The target is the DUF4183 domain-containing protein from Bacillus paramycoides.

Target sequence: MPKKISNELYYAISNGIQVTYTNEDKLDLYQSVNIHSPDRVSYINLFINGLLQSPNSYKVEEWQLSLITNLAPKKGTLIILQFITLL

Starting nanobody, numbered sequentially along the chain: QVQLVESGGGLVQAGGSLRLSCTASGYTLSNIRLAWYRQAPGKERELVAAISSLGRPYYADSVKGRFTISRDNTKNTVSLQMDSLKPEDTAVYYCNARDYYGNRRSSDSFWGQGTQVTVSS

The predicted pose of the binder on its target:
């Protein structure tokens, strides 16, 4: 059974156009991490403007988040990837 | 049935170059994440380089600036150009294809059988 849970957050801000996010888009916030692949963590959640997104609306790979949408998030919208690892 | 076949390994002096190639049969590699891993004796397998489903490369810190990953979807091939080789790069190199869905990894993953790279001093 896991004895510890790791919680790491990647932050980015939408420019109103992009649907692909990488480590270069990372905000220089305290504890902001690079984008992990599903192979390295237990769970991944995506929040756009604080709203949890359905897994069928995006794809996460090593160092890349792709939104599956016809409309990019509004400029200034906060993008958060949450990486949870059961240790 | 899917097969990934690596080629291009061998013995090279430090400072030299090798180009690894991996060709798939029974599966089309376009729009899938491709990677090269390596494993030296007594060590864990480690990611060396990956190229995303959209063509974005990523490199381990130990090889950044020396190695270049590329894909040719028309030839169903992923390659690893290895320059400025060091003895520490000595390992068996494995080609890997694994897709991801949403926030999950695919249970399907394809591996080559490996090609030996030996870098002498």
């Amino acid at each position: 059974m896991p004895k510890k849970i790791s919680n790491e957050l990647y932050y980015a801000i939408s420019n109103g156009i992009q649907v692909t996010y990488t480590n270069e888009d990372k905000l220089d916030l305290y504890q902001s991490v690079n984008i992990h692949s599903p192979d390295r963590v237990s769970y991944i959640n995506l929040f756009i403007n604080g709203l949890l997104q359905s897994p069928n609306s995006y794809k996460v790979e090593e160092w890349q988040l792709s939104l599956i949408t016809n409309l990019a998030p509004k400029k200034g919208t906060l993008i958060i990837l949450q990486f949870i690892t059961l240790l | 049935q899917v097969q990934l076949v690596e080629s291009g390994g061998g013995l090279v002096q430090a400072g030299g170059s090798l180009r690894l190639s991996c060709t798939a049969s029974g599966y089309t590699l376009s729009n899938i994440r491709l990677a090269w891993y390596r494993q030296a004796p007594g060590k864990e397998r480690e990611l060396v380089a990956a190229i995303s489903s959209l063509g974005r490369p990523y490199y381990a810190d130990s090889v950044k600036g020396r190695f270049t990953i590329s894909r040719d979807n028309t030839k169903n091939t992923v390659s690893l150009q290895m320059d400025s080789l060091k003895p520490e790069d000595t390992a068996v190199y494995y080609c890997n294809a694994r897709d991801y869905y949403g926030n999950r990894r695919s249970s399907d993953s394809f591996w080559g059988q490996g090609t030996q790279v030996t870098v002498s001093s």

All structures and binding changes here are computed predictions, unconfirmed by measurement.

## Variant 1: Ile32Leu

The prediction for Ile32Leu is a setback relative to the starting design, our initial reference. Binder Ile32, in CDR1, has no steady contact with the target, yet with leucine the model cannot place the nanobody reliably. The contacts do not explain this.

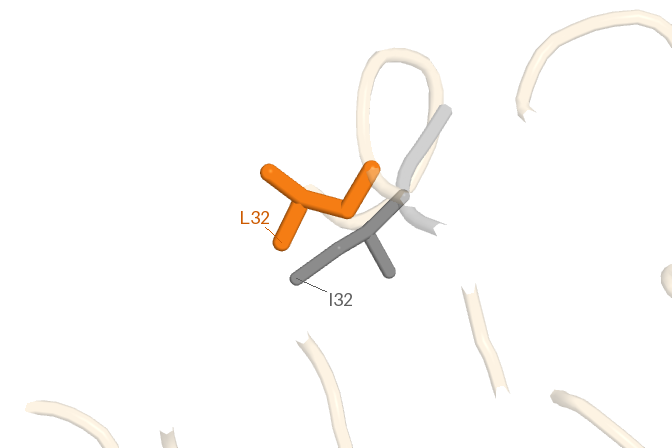
Ile32Leu, with the old side chain gray and the new one orange; target residues, blue in these close-ups, are too distant to appear. Each close-up shows one of several predicted models, with close polar atoms joined by dashes; the text goes by what most predictions agree on, which may be fewer bonds.

## Variant 2: Leu54Tyr + Asn103Gln

With Leu54Tyr + Asn103Gln, the binder is expected to grip far more loosely than the reference. Its CDR2 Leu54 rests against target Gln64, while its CDR3 Asn103 hydrogen-bonds to the backbone of target Ile44 and fits against that residue, Pro55 and Tyr58. The variant has no convincing docked arrangement. Both replacements add bulk, and either could be responsible.

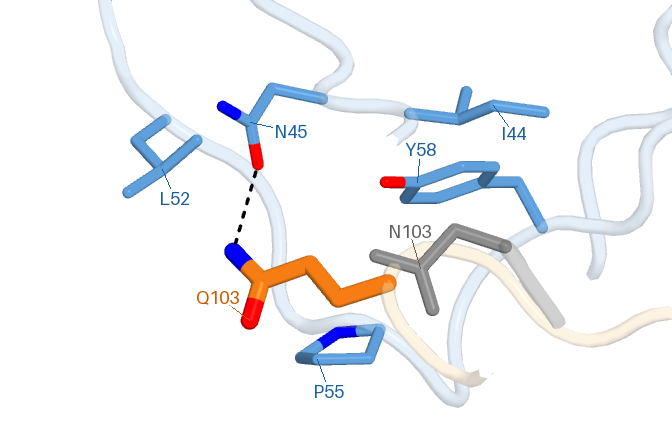
Asn103Gln beside target Ile44, Pro55 and Tyr58.

## Variant 3: Arg33Glu + Tyr58Phe

The binder carrying Arg33Glu + Tyr58Phe shows a large loss of predicted affinity. In the reference, binder Arg33 (CDR1) forms a salt bridge with target Glu62, and binder Tyr58 (CDR2) lies against target Trp63. The modelled complex now becomes uncertain. Putting an acid beside the target's Glu61 and Glu62 plausibly causes repulsion, though the lost tyrosine hydroxyl may also matter.

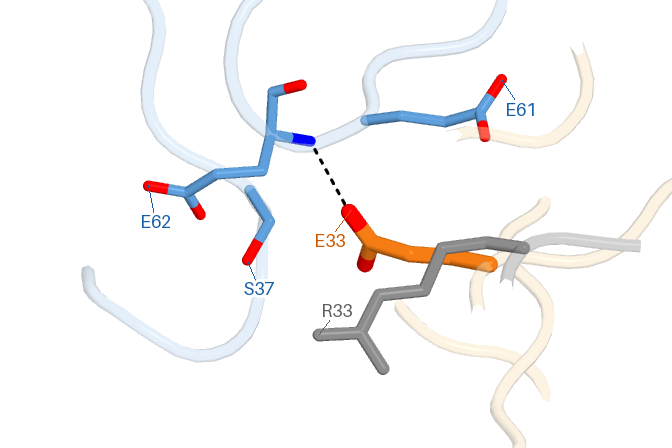
Arg33Glu near target Ser37, Glu61 and Glu62.

## Variant 4: Arg33Ser + Ser106Ala

Modelled binding by Arg33Ser + Ser106Ala surpasses that of the reference. Binder position 33 gives up its salt bridge to target Glu62, and the serine instead touches and hydrogen-bonds to Glu61. In CDR3, Ser106 had no lasting contact, whereas the backbone of Ala106 hydrogen-bonds to target Asp39.

Nearby, binder Ser53 gains a hydrogen bond to target Lys59, and binder Arg105 exchanges its salt bridge with target Asp39 for a hydrogen bond to the Val41 backbone. The salt bridge from binder Asp99 to target Lys59 also goes. The loops seem to resettle, and the credit cannot be divided between the replacements. This becomes the reference.

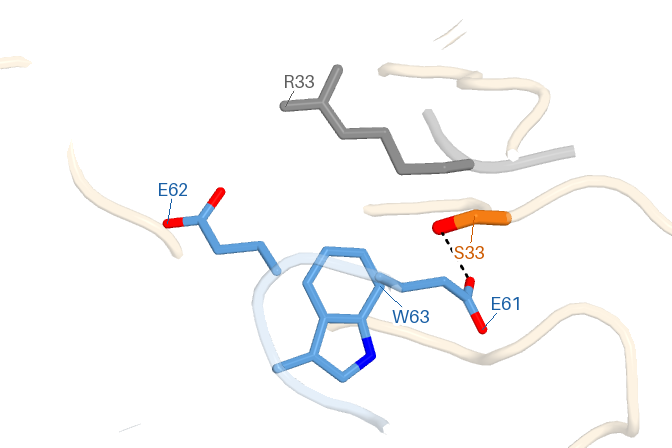
Arg33Ser beside target Glu61, Glu62 and Trp63.

## Variant 5: Ser109Asp

Ser109Asp is computed to be a major setback. Binder Ser109, in CDR3, makes no consistent target contact, but with aspartate no dependable binding mode emerges. Extra negative charge may be unwelcome near an acidic surface, although no contact demonstrates that.

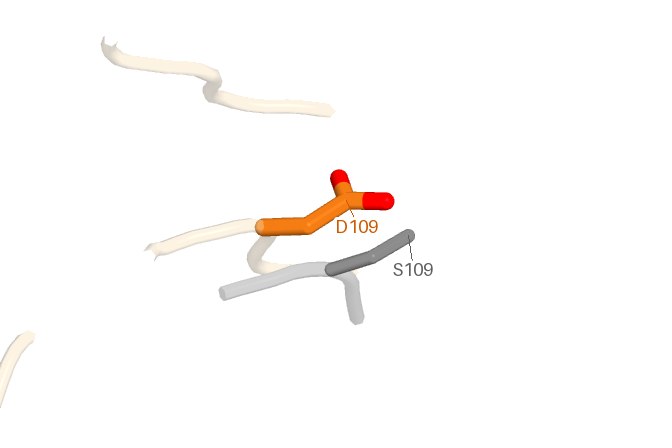
Ser109Asp, with no target residue near enough to draw.

## Variant 6: Arg98Lys

Once Arg98Lys is made, the binder should hold the target more tightly than the reference, according to the prediction. The CDR3 arginine pairs with target Asp39; lysine keeps that salt bridge and adds one to target Glu62. The charge is unchanged, so the likely advantage is geometric, with a compact ammonium group fitting between the carboxylates. Lys98 joins the reference.

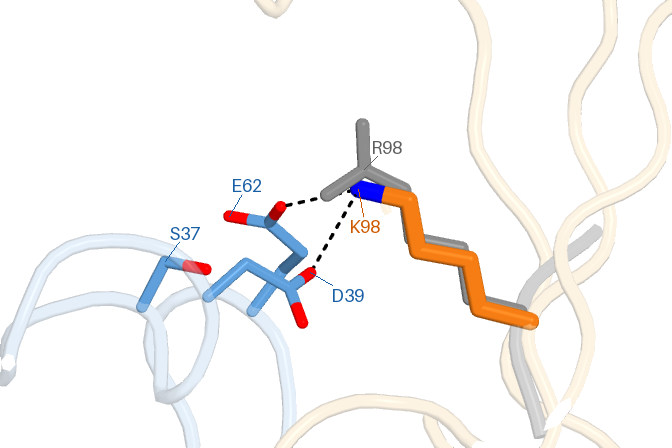
Arg98Lys with target Ser37, Asp39 and Glu62.

## Variant 7: Ser33Gly

Compared with the reference, Ser33Gly brings a steep drop in computed affinity. Glycine removes the binder side chain that touches and hydrogen-bonds to target Glu61, and the docking becomes unreliable. Lost contact and a more flexible CDR1 could both contribute.

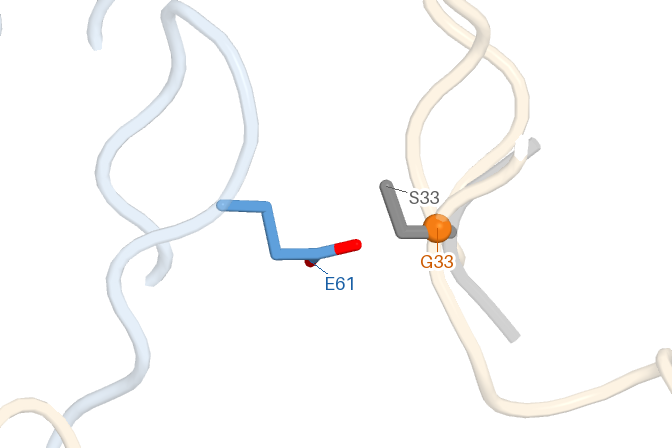
Ser33Gly next to target Glu61.

## Variant 8: Gly102Thr

Predicted binding by Gly102Thr trails far behind the reference. Binder Gly102, in CDR3, makes backbone-to-backbone hydrogen bonds with the target strand at Tyr58 and Val60. With threonine, the model finds no trustworthy fit. Such a close approach probably leaves no room for a side chain, or needs backbone angles that glycine adopts most easily.

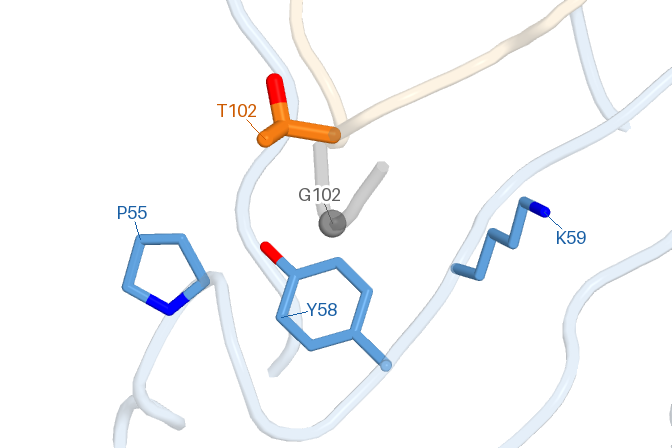
Gly102Thr beside target Pro55, Tyr58 and Lys59.

## Variant 9: Tyr58Arg + Ala106Gly

For Tyr58Arg + Ala106Gly, the calculation gives a severe setback. Binder Tyr58 by now contacts target Thr22, Asn23 and Trp63, with a hydrogen bond to Asn23, while the binder's Ala106 backbone bonds to target Asp39. The variant's placement is unresolved. Arginine may fit poorly, or glycine may loosen CDR3; the pair cannot distinguish these possibilities.

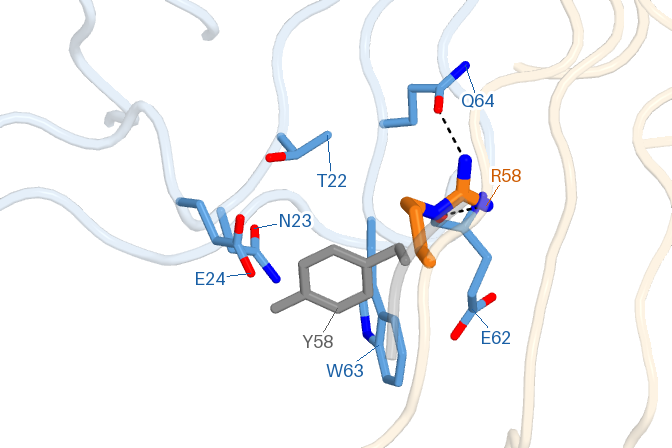
Tyr58Arg near target Thr22, Asn23, Glu24 and Trp63.

## Variant 10: Asn103Ser

With Asn103Ser, the modelled grip is much looser than that of the reference. Binder Asn103 nestles against target Ile44, Pro55 and Tyr58, bonding to the Ile44 backbone, and serine yields no well-defined complex. It is presumably too short to do both jobs. The longer glutamine also fared badly, though with an accompanying replacement.

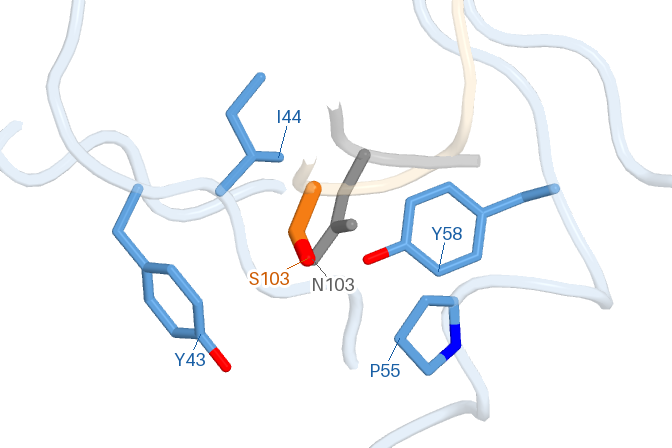
Asn103Ser among target Tyr43, Ile44, Pro55 and Tyr58.

## Variant 11: Gly102Ser + Arg105Asn

The binder carrying Gly102Ser + Arg105Asn loses a great deal of predicted affinity. In the reference, its Gly102 pairs with the target strand, and its Arg105 leans on target Asp39 and hydrogen-bonds to the backbone at Asp39 and Val41. The variant cannot be positioned with confidence. The threonine result makes position 102 a suspect, but shortening and neutralizing position 105 could also hurt.

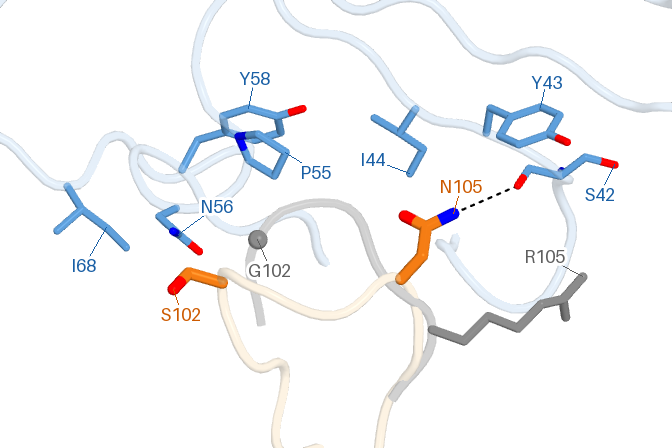
Gly102Ser + Arg105Asn with target Ser42, Ile44, Pro55 and Tyr58.

## Variant 12: Tyr58Asn

Computed binding by Tyr58Asn exceeds that of the reference. The binder's asparagine keeps the contacts with target Thr22 and Trp63 but no longer engages Asn23. Framework Leu47 of the binder gains contact with target Glu62, while binder Ser33 loses its hydrogen bond to Glu61. A smaller side chain may let the framework settle closer, although the contacts alone make no obvious case for a gain. Asn58 is carried forward.

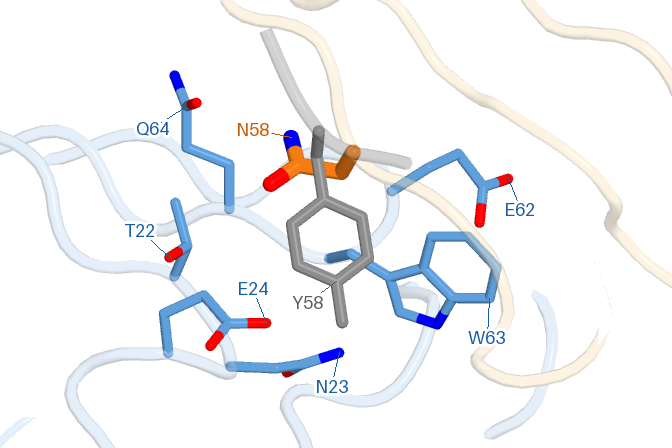
Tyr58Asn beside target Thr22, Asn23, Glu62 and Trp63.

## Variant 13: Ser33Arg

The prediction for Ser33Arg, which restores the starting residue, is a large setback. Like serine, the binder's arginine touches target Glu61, but its original salt bridge to Glu62 does not return. Binder Lys98 and Tyr100 lose their bonds to Glu62, and the binder's Ser53 backbone loses its bond to Glu61. Binder Tyr101 newly touches target Asn56 and bonds to its backbone, apparently too little to compensate. I suspect arginine crowds an acidic site that Lys98 already serves.

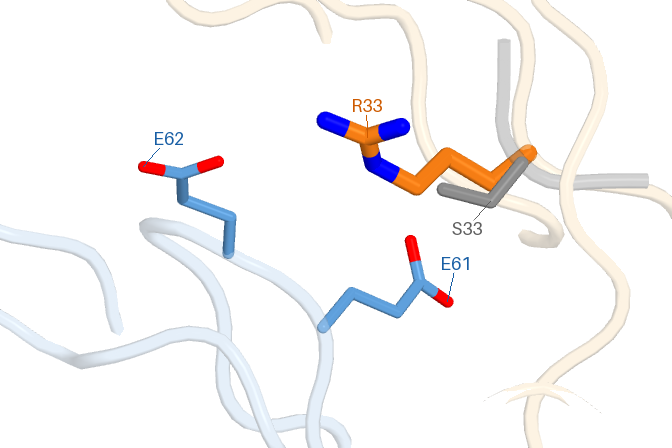
Ser33Arg beside target Glu61 and Glu62.

## Variant 14: Tyr59Arg

With Tyr59Arg, the binder is expected to hold about as tightly as the reference. Either side chain at this CDR2 position only grazes target Trp63, which probably explains the tolerance. The reference keeps Tyr59.

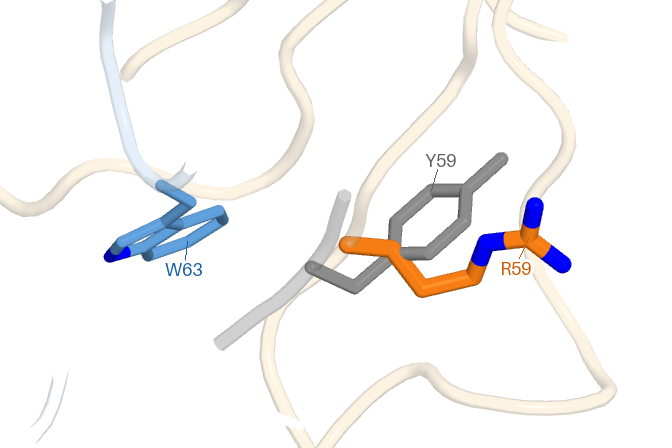
Tyr59Arg near target Trp63.

## Variant 15: Arg105Lys

Arg105Lys leaves modelled affinity essentially unchanged. The binder's arginine hydrogen-bonds to the backbone of target Val41; lysine does likewise and also reaches the Pro38 backbone. Either long, positive donor seems adequate, and the reference retains arginine.

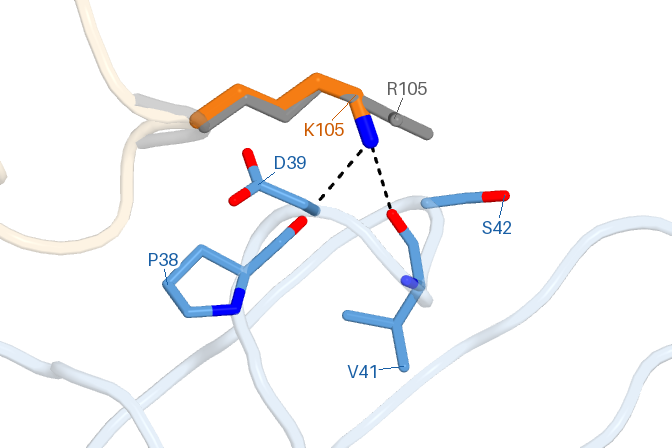
Arg105Lys with target Pro38, Asp39, Val41 and Ser42.

## Variant 16: Arg104Lys

Predicted binding by Arg104Lys resembles that of the reference. Both residues at this CDR3 position merely brush target Pro38, and the charge is conserved, so little seems to be at stake. Arg104 stays.

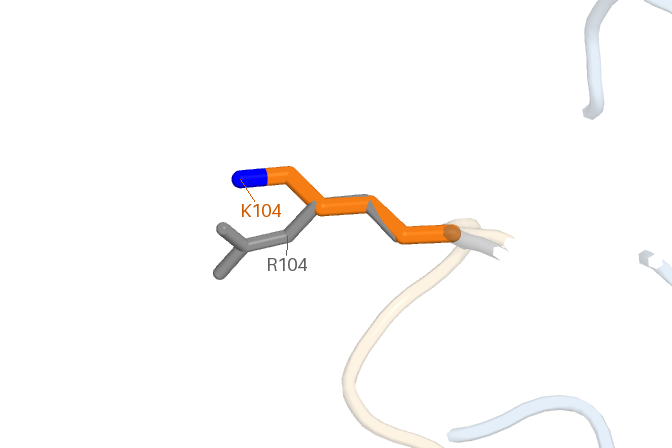
Arg104Lys, with no target residue within drawing distance.

## The resulting design

The best design is variant 12, carrying Arg33Ser + Tyr58Asn + Arg98Lys + Ser106Ala. It is predicted to bind far better than the starting nanobody, with moderate confidence in the modelled interface.

Final sequence: QVQLVESGGGLVQAGGSLRLSCTASGYTLSNISLAWYRQAPGKERELVAAISSLGRPNYADSVKGRFTISRDNTKNTVSLQMDSLKPEDTAVYYCNAKDYYGNRRASDSFWGQGTQVTVSS

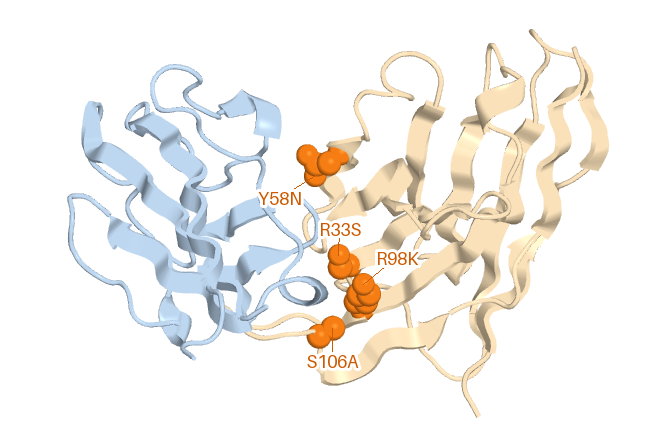
The final complex, with the target pale blue, the binder pale orange and side chains that differ from the start as orange spheres.

The predictions favor a CDR3 that fits the target's backbone closely: glycine at binder 102 against target Tyr58 and Val60, and asparagine at 103 against Ile44. Target Asp39 and Glu62 are best met by lysine at binder 98, with Tyr100 hydrogen-bonding to both. Binder 105 accepts arginine or lysine, and Ala106, adopted together with Ser33, offers its backbone to Asp39.

Elsewhere, modest polar side chains are favored: serine at binder 33 and 53 beside target Glu61, and asparagine at 58 beside Thr22 and Trp63. The binder's framework contributes too, with Leu47 against target Trp63, Tyr37 bonding to Glu62 and Lys64 pairing with Glu24, though these positions were not varied.

The models argue against a side chain at binder 102, a shorter residue at 103, and either glycine or, in the final setting, arginine at 33. Added acids and even conservative replacements away from the contacts deserve caution, while the peripheral replacements at 59 and 104 offer no predicted gain.